Client: This site poses a chemical problem: greasy aromatic side chains sit close to acids, polar loops and exposed backbone. A binder has to fill the first without leaving the others unsatisfied. The target is a bacterial haloacid dehalogenase-like hydrolase, and the starting binder is a nanobody.

Target sequence: MTTEEYDASVAEWVATAKHPRFNKLYSECVYQPMLEVLAYLRANGFKTFIVSGGGQDFMRVWAEEVYGIPPQQVVGTNSKTVFEIRDGKAVLVKTLDNLFIDDKGGKPVGIHRFIGRRPVMSFGNSDGDKAMLEYATVGNPLPSFGLIVHHTDAVREYAYDANPKSSGRLVDALADAPKRGWVVVDMAKEWNTVFKK
Starting nanobody: QVQLQESGGGLVQPGGSLRLSCAASGSDDTFFAMGWYRQAPGKQRELVAAIIGTRKTYYADSVKGRFTISRDNAKNTVYLQMNSLKPEDTAVYYCTARSPFSPGEYWGQGTQVTVSS

Structure prediction before any mutation:
């Protein structure tokens, strides 16, 4: 399928699909405090990025509307594309092959490859984010900050550490947080609103 | 944690039909894409059919018009209706699913389909 056909399929899915547990659109299942942090950082001159194991082309369809992060500032797992002329139109065709997996150690690699700067702040919620937190904070010549969101509010969202019911495992990063100076945010105790209103 | 379980394989005569099912468990997420691959002995795995997003479908040329993919998102289940089966359709059929929020694909253990007289 072309990138335009893919984008249309994503837009339709995002507008209609609901999370089975929360009965909300997936676009409505974003963390309100994180939206507030992103807005604050941008107001203070920071550029904000998504670096995720999720599909890069998938997230680029909706990330600006939901997070205020434009598509050129979204890094994710991506596939090879091939240029073609179809019916007199220049198109890109998505292949089924992954070109780059943006997870774990791949996240610092993706940051360098697609952004080109070491970050000064990193926010994560799983062991897939540990290397990104390390890249932002370990040996950075600039002042830097790392934060872990710990999913502890089972009433408003999933609570998980070692045995997740969804994607996301948080064991190694949580154990290393004290020695790395990363701030751990306890969802159940510290957030007034979990999902966007 | 996500487990995909195929069913509905078996032995069938040429021209017959089978319906494969694949149920996903161990995830609360709705999958953006689900599909079927097959692998015949000594051959590479090939994509047979996929359903992407709400209703966009893909079929390999060798199965177009004979196979139909569908999904039931409430059950996290994908189906492959295989009609007018040919001996060259003989393979192990693997279910796949992809979450938009995590890397990689999940794979089932496979179900054997044998088309023989």
């Amino acid at each position: 399928m072309t990138t335009e056909e893919y984008d249309a399929s994503v837009a339709e899915w995002v507008a209609t699909a609901k999370h089975p547990r929360f009965n909300k659109l997936y676009s409505e299942c974003v963390y309100q405090p994180m939206l507030e942090v992103l807005a604050y950082l941008r107001a203070n001159g920071f550029k904000t990025f998504i670096v995720s194991g999720g599909g890069q082309d998938f997230m680029r369809v909706w990330a600006e509307e939901v997070y205020g992060i434009p598509p050129q500032q979204v890094v994710g797992t991506n596939s090879k594309t091939v240029f073609e002329i179809r019916d007199g139109k220049a198109v890109l065709v998505k292949t089924l092959d992954n070109l780059f997996i943006d997870d774990k150690g791949g996240k610092p690699v993706g940051i360098h490859r697609f952004i080109g700067r070491r970050p000064v702040m990193s926010f994560g919620n799983s062991d897939g984010d540990k290397a990104m937190l390390e890249y932002a904070t370990v040996g950075n010549p600039l002042p830097s900050f790392g934060l872990i969101v710990h999913h502890t509010d089972a009433v408003r969202e999933y609570a998980y550490d070692a045995n997740p019911k969804s994607s996301g495992r948080l064991v190694d990063a949580l154990a290393d947080a004290p020695k790395r100076g990363w701030v751990v945010v306890d969802m159940a105790k510290e957030w007034n609103t979990v999902f966007k209103k | 944690q996500v487990q995909l379980q195929e069913s509905g394989g078996g032995l069938v005569q040429p021209g017959g039909s089978l319906r494969l099912s694949c149920a996903a468990s161990g995830s609360d997420d709705t999958f953006f894409a689900m599909g079927w691959y097959r692998q015949a002995p000594g051959k590479q795995r090939e994509l047979v059919a996929a359903i992407i997003g709400t209703r966009k479908t893909y079929y390999a040329d060798s199965v177009k018009g004979r196979f139909t993919i569908s999904r039931d998102n409430a059950k996290n289940t994908v189906y492959l209706q295989m009609n007018s089966l040919k001996p060259e359709d003989t393979a192990v059929y693997y279910c796949t699913a992809r979450s938009p929020f995590s890397p990689g694909e999940y794979w089932g253990q496979g179900t054997q389909v044998t088309v023989s007289s």

Consultant: Every structure and every verdict on binding here is computed from a modelled interface, not measured. Numbering simply runs along each chain, so it follows no antibody scheme. In the starting model, the nanobody's Phe32 and Phe101 sit among the target's Trp13 and Phe58, Arg55 forms a salt bridge with the target's Glu12, and Pro100 pairs backbone to backbone with the target's Gly55.

Client: The first edit is D29L, in CDR1. Asp29 hydrogen-bonds to the target's Ser166. What does leucine do there?

Consultant: D29L is predicted to weaken binding, so the template stays as it is. The model finds no dependable placement for Leu29, and no new contacts can be read. A likely reason is that leucine cannot hydrogen-bond to the serine through its side chain.

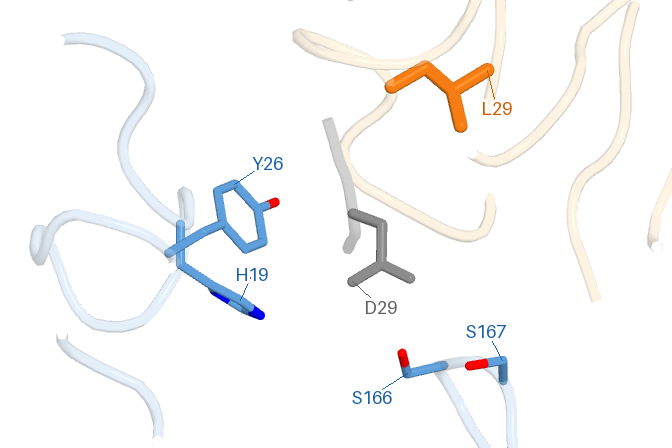
Close-up of D29L laid onto the earlier pose, with the old side chain gray, the new one orange, and the target's His19, Tyr26, Ser166 and Ser167 blue. In every panel, a dashed line is a polar contact in that particular model; only those that persist from model to model count as bonds in the text.

Client: Next door is D28S. Asp28 hydrogen-bonds to the target's Tyr158 and rests against its ring. Is a smaller polar residue enough?

Consultant: Predicted affinity is about the same, and the edit is not carried forward. Ser28 still touches Tyr158 but loses the hydrogen bond, and neighbouring Asp29 loses its bond to Ser166. Perhaps those polar contacts add little in this model.

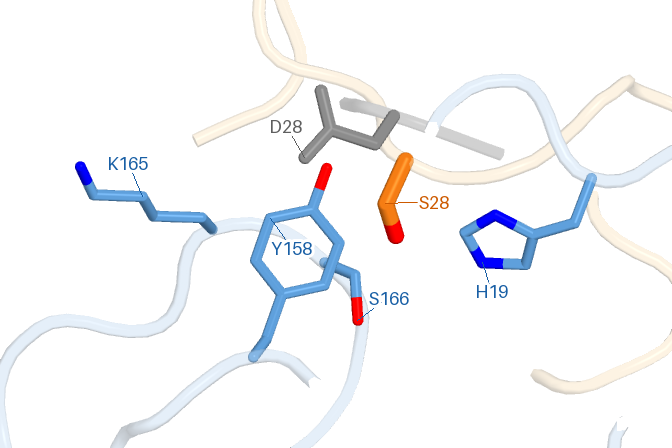
Close-up of D28S near the target's His19, Tyr158, Lys165 and Ser166.

Client: The next step pairs F32I in CDR1 with S102L in CDR3. Phe32 is buried against the target's Tyr6, Ser9, Val10, Trp13 and Phe58, while Ser102 only grazes Gly53, Gly54 and Ser167.

Consultant: Together they are computed to be unfavorable, and the template is unchanged. Neither new side chain has a trustworthy position. Isoleucine lacks the flat ring that suits an aromatic pocket, which may matter, but the pair cannot be separated.

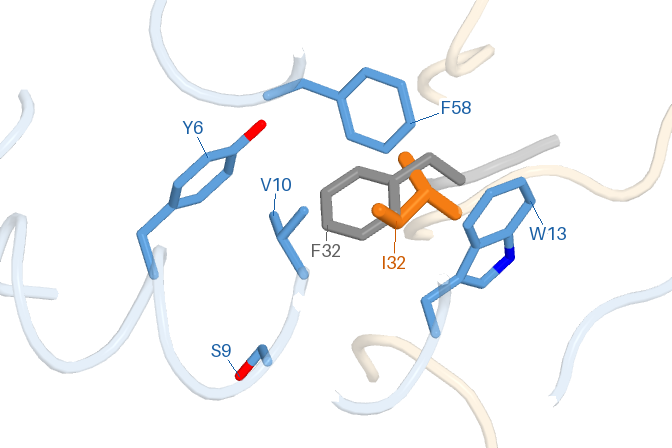
Close-up of F32I with the target's Tyr6, Ser9, Val10, Trp13 and Phe58.

Client: Now K56R in CDR2 comes with F101L in CDR3. Lys56 lies against the target's Met1, and Phe101 against Trp13, Tyr26 and Phe58.

Consultant: No real change in binding is predicted, so neither edit is kept. Arg56 still covers Met1 and adds a salt bridge with the target's Glu5. Leu101 keeps Phe58, gains Trp62, and gives up Trp13 and Tyr26. The new charge pairing may offset the lost aromatic contact, though the pair leaves that open.

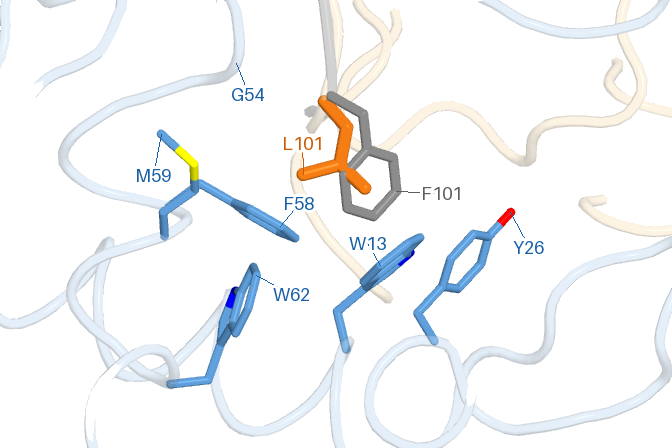
Close-up of F101L with the target's Trp13, Tyr26, Gly54, Phe58, Met59 and Trp62.

Client: Position 56 again, alone this time: K56L. The lysine touches only Met1. Does removing its charge help or hurt?

Consultant: K56L is predicted to bind more tightly, and it joins the template. Leu56 packs against Met1 and Ser9. Nearby, the binder's Ile52 now meets Tyr6 and makes a backbone hydrogen bond to Ser9, and Pro103 reaches Ile101. Asp29 loses its bond to Ser166, and Thr54 its contact with Glu12. Leucine probably suits the greasy methionine better than a charged lysine does.

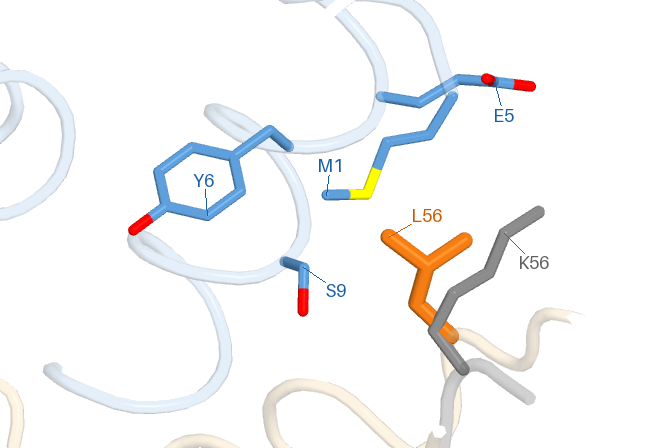
Close-up of K56L with the target's Met1, Glu5, Tyr6 and Ser9.

Client: On that template, two threonines become prolines: T30P in CDR1 and T54P in CDR2. Thr30 packs on the target's Trp13 and Tyr26, with a backbone hydrogen bond to Tyr26. Thr54 sits lightly near Ser9 and Glu12.

Consultant: Predicted binding is stronger, and both edits are carried forward. Pro30 keeps both aromatic neighbours but loses the backbone bond, while Pro54 now packs on Glu12 and Trp13. Asp28 also drops its bond to Tyr158. Proline's nonpolar ring plausibly suits tryptophan, but the gain belongs to the pair.

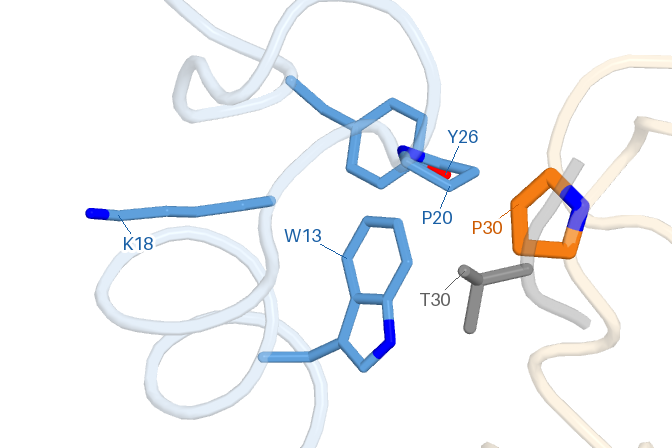
Close-up of T30P with the target's Trp13, Lys18, Pro20 and Tyr26.

Client: Two small CDR1 edits follow, G26A and A33V. Neither Gly26 nor Ala33 has a steady contact with the target.

Consultant: The pair is predicted to strengthen binding and enters the template. Val33 now reaches the target's Leu96, as does the binder's Arg98, which gives up a hydrogen bond to Asn98. Ala26 still touches nothing. Valine's extra bulk against leucine is the likelier source of the gain, though G26A was never tested apart from it.

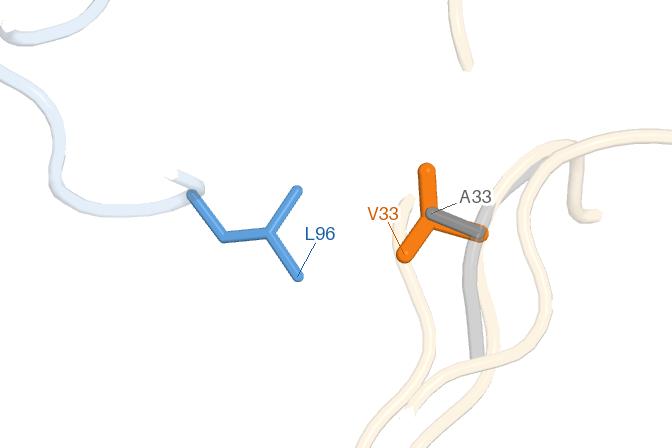
Close-up of A33V with the target's Leu96.

Client: P100R puts a long, charged side chain in CDR3. Pro100 packs on the target's Phe58 and shares a backbone-to-backbone hydrogen bond with Gly55.

Consultant: Predicted affinity is lower, and proline stays. Arg100 retains both of those contacts, so the trouble shows up around it: Pro30 loses Tyr26, Leu47 loses Leu96 and Phe101 loses Trp13. The binder's Arg71 and Asn73 gain Trp13, and Pro103 gains Thr77. The larger side chain may disturb its greasy neighbours.

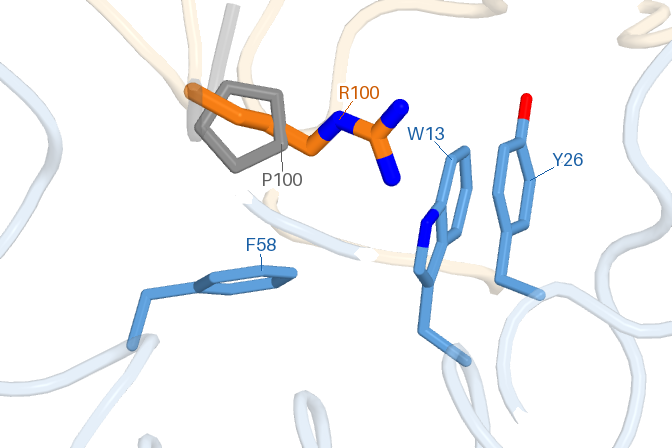
Close-up of P100R with the target's Trp13, Tyr26 and Phe58.

Client: Next, G53F in CDR2 with F101Y in CDR3. Gly53 just brushes the target's Ser9. Phe101 packs on Trp13, Tyr26, Phe58 and Pro164. Could more aromatic surface help?

Consultant: The pair is computed to be strongly unfavorable, and the template holds. Neither new residue has a reliable pose. The bulk at 53 or the added hydroxyl at 101 might be at fault; nothing here tells them apart.

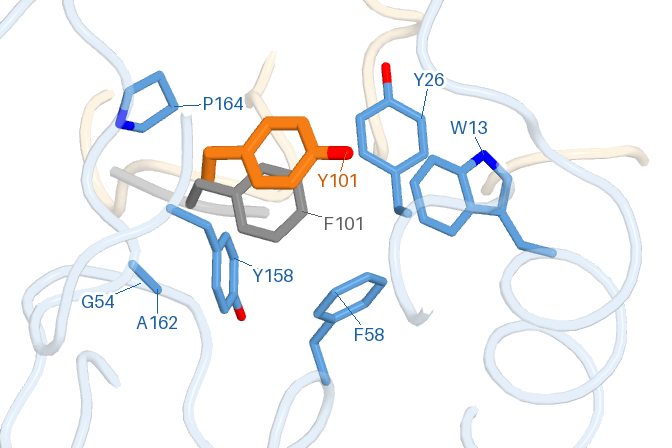
Close-up of F101Y laid onto the earlier pose, with the target's Trp13, Tyr26, Gly54, Phe58, Tyr158, Ala162 and Pro164.

Client: Two tyrosines, then: D28Y in CDR1 and S102Y in CDR3. Asp28 now lies loosely near the target's His19, Arg21, Tyr26 and Lys165, and Ser102 near Gly53, Gly54, Asn163 and Ser167.

Consultant: Much weaker binding is predicted, and neither is adopted. The whole pose shifts. Tyr28 is left with slight contact to His19, Pro20 and Tyr26, and Tyr102 with slight contact to Tyr160. Two bulky rings may simply not fit the existing arrangement.

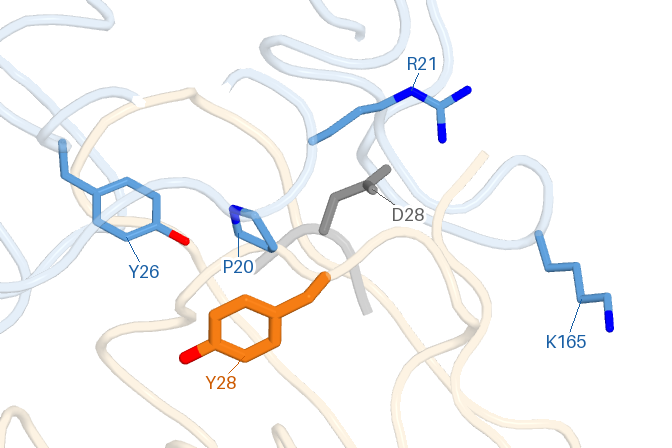
Close-up of D28Y with the target's Pro20, Arg21, Tyr26 and Lys165.

Client: G53R pairs with Y106V, late in CDR3. Gly53 still only brushes Ser9, and Tyr106 has no steady target contact.

Consultant: Predicted binding is weaker, so the template stands. Arg53 actually gains contacts, a backbone hydrogen bond to Ser9 and packing on Trp13. In exchange, Phe32 and Ile52 lose their contacts with Ser9, and Pro54 trades Trp13 for Ser9. Val106 still touches nothing. The new arginine may crowd out better-placed neighbours.

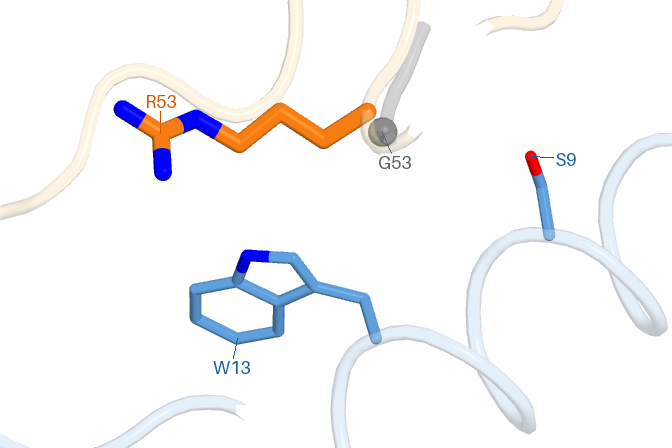
Close-up of G53R with the target's Ser9 and Trp13.

Client: A gentler change at 53 comes next, G53S, alongside R98K in CDR3. Arg98 packs on the target's Leu96 and hydrogen-bonds to its backbone.

Consultant: This step is predicted to bind far more weakly, and both edits are dropped. Lys98 has no steady contact, Val33 loses Leu96, and Ile52 loses its bond to Ser9. Ser53 lies lightly by Ser9 and Trp13. Pro54 swaps Trp13 for Ser9, while Asp28 regains Tyr158. Lysine keeps the charge but has fewer hydrogen-bonding groups than arginine, a plausible part of the loss.

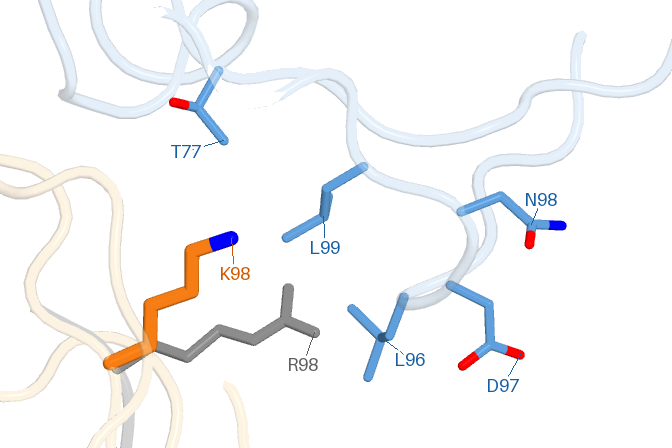
Close-up of R98K with the target's Thr77, Leu96, Asp97, Asn98 and Leu99.

Client: P30R and L56R together now. Pro30 packs on Trp13 and Tyr26; Leu56 packs on Met1, Glu5 and Ser9. With an acid nearby, arginine sounds reasonable.

Consultant: Even so, the pair is predicted to weaken binding severely, and the template is kept. Arg56 does form a salt bridge with Glu5 and keeps Met1, but loses Ser9. Arg30 exchanges Trp13 for Pro20. Pro100 gains Trp13. One salt bridge probably doesn't repay the lost nonpolar packing.

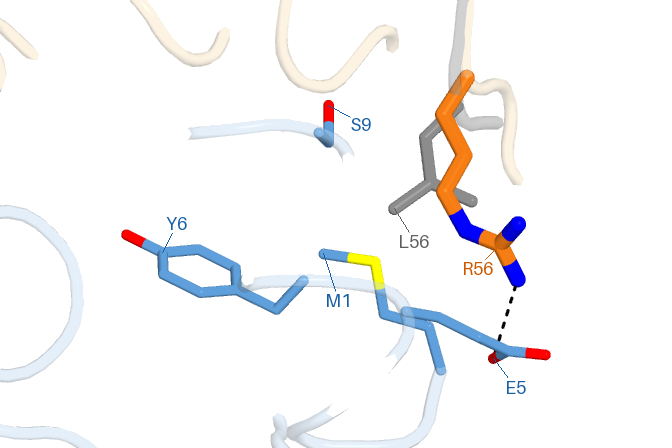
Close-up of L56R with the target's Met1, Glu5, Tyr6 and Ser9.

Client: Back to the pocket: F32V, with S99E in CDR3. Phe32 still fills the space between Tyr6, Ser9, Val10, Trp13 and Phe58. Ser99 has no steady contact.

Consultant: The two are computed to be highly unfavorable, and neither is retained. Val32 reaches only Trp13 and Phe58, and Glu99 grazes Ser166. Asp28 and Asp29 gain hydrogen bonds to Tyr158 and Tyr26, and Pro100 gains Trp13 but loses its backbone bond to Gly55. Valine is probably too small for this pocket, although S99E may share the blame.

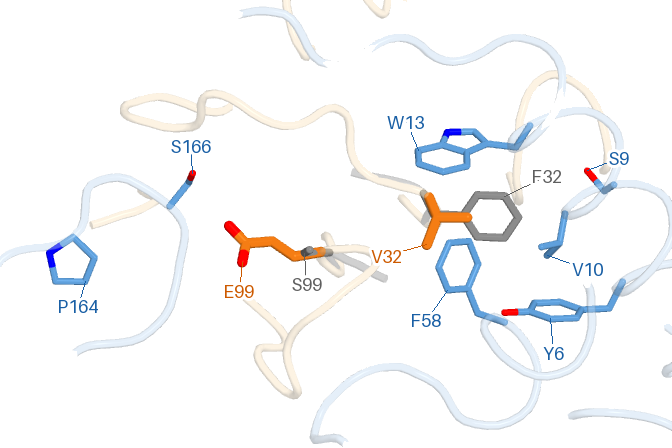
Close-up of F32V and S99E with the target's Tyr6, Ser9, Val10, Trp13, Phe58, Pro164 and Ser166.

Client: D28E lengthens the acid near the target's Arg21 and Lys165, and I52W enlarges a CDR2 residue that packs on Met1 and Tyr6 and makes a backbone hydrogen bond to Ser9.

Consultant: Predicted affinity is far lower, and the template doesn't change. Yet Glu28 gains a salt bridge with Arg21 and contacts Tyr158, and Trp52 keeps its old contacts while adding Leu96. Val33 loses Leu96, and Phe101 loses Trp13. Those losses look too small to explain the size of the drop.

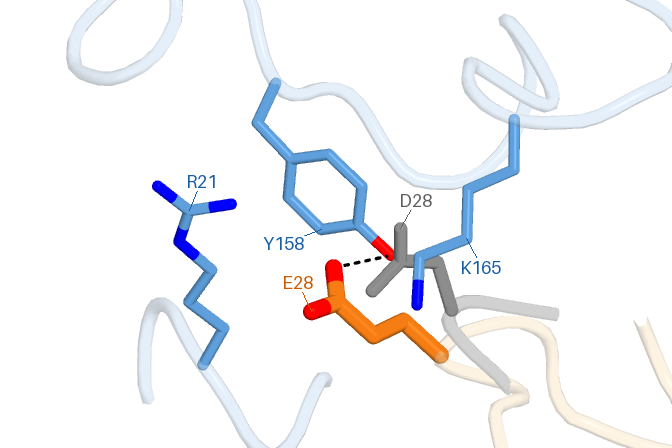
Close-up of D28E with the target's Arg21, Tyr158 and Lys165.

Client: F32Y on its own adds just a hydroxyl to the ring in that same pocket. Does Ser9 welcome it?

Consultant: It bonds with Ser9, but binding is still predicted to be weaker, so Phe32 remains. Tyr32 keeps Tyr6, Val10, Trp13 and Phe58, and adds hydrogen bonds to Ser9 and to the backbone of Ser9 and Val10. Burying a polar group among greasy side chains may cost more than those bonds return.

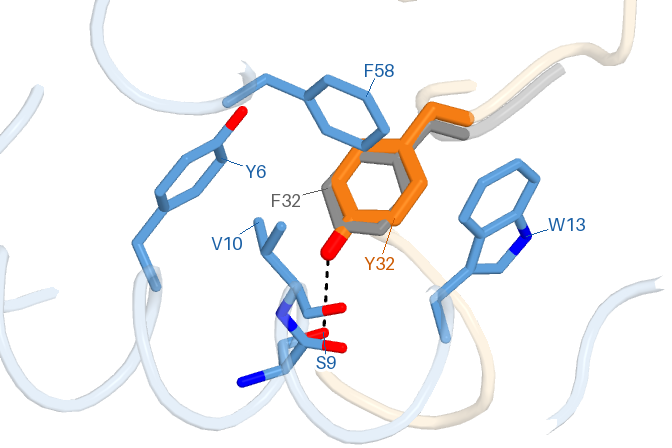
Close-up of F32Y with the target's Tyr6, Ser9, Val10, Trp13 and Phe58.

Client: And D28E with F32E? Asp28 has only loose contacts, while Phe32 has its usual five neighbours.

Consultant: Binding is predicted to be much weaker, and the template stays put. Neither glutamate has a dependable pose. A negative charge in a largely nonpolar pocket is a likely problem, though D28E comes with it.

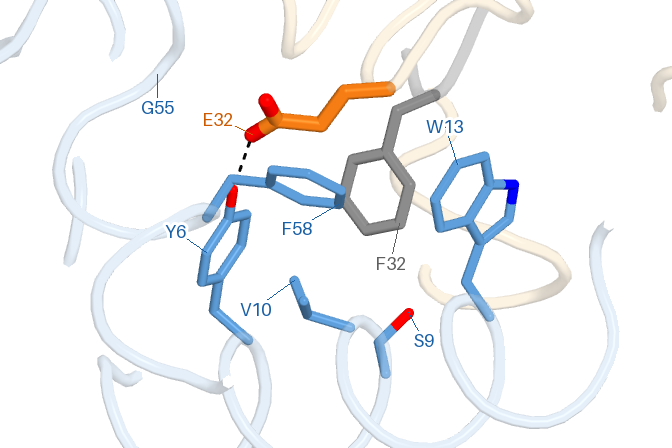
Close-up of F32E with the target's Tyr6, Ser9, Val10, Trp13, Gly55 and Phe58.

Client: So which design comes out ahead?

Consultant: The template with K56L, T30P, T54P, G26A and A33V, predicted to bind far more tightly than the start.

Final nanobody: QVQLQESGGGLVQPGGSLRLSCAASASDDPFFVMGWYRQAPGKQRELVAAIIGPRLTYYADSVKGRFTISRDNAKNTVYLQMNSLKPEDTAVYYCTARSPFSPGEYWGQGTQVTVSS

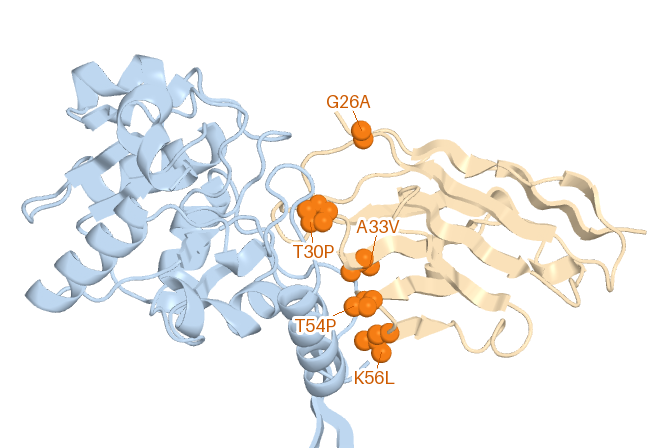
The whole final complex, with the target pale blue, the binder pale orange, and side chains that differ from the start as orange spheres.

Client: What does this target want from a binder, then?

Consultant: The predictions favor a flat, wholly nonpolar ring at 32, among Tyr6, Val10, Trp13 and Phe58. Tyrosine alone falls short there, and isoleucine, valine and glutamate do so in pairs. Phe101 supports it: leucine came out even alongside K56R, and tyrosine fared badly alongside G53F.

Around that core, they favor leucine at 56 by Met1, and, with less certainty about each one's share, proline at 30 and 54 near Trp13 and valine at 33 against Leu96. Pro100 is best left alone. Arg98 seems worth keeping for Leu96, and Arg55 for its salt bridge with Glu12, though Arg55 was never varied.

What to avoid is bulk or charge that disturbs this packing. Every replacement of Gly53 lost ground, always with a partner edit. Asp29 is better not made leucine. Asp28 tolerated serine in the starting design, while tyrosine and glutamate appeared only in losing pairs. Above all, an added hydrogen bond or salt bridge is no guarantee of stronger predicted binding.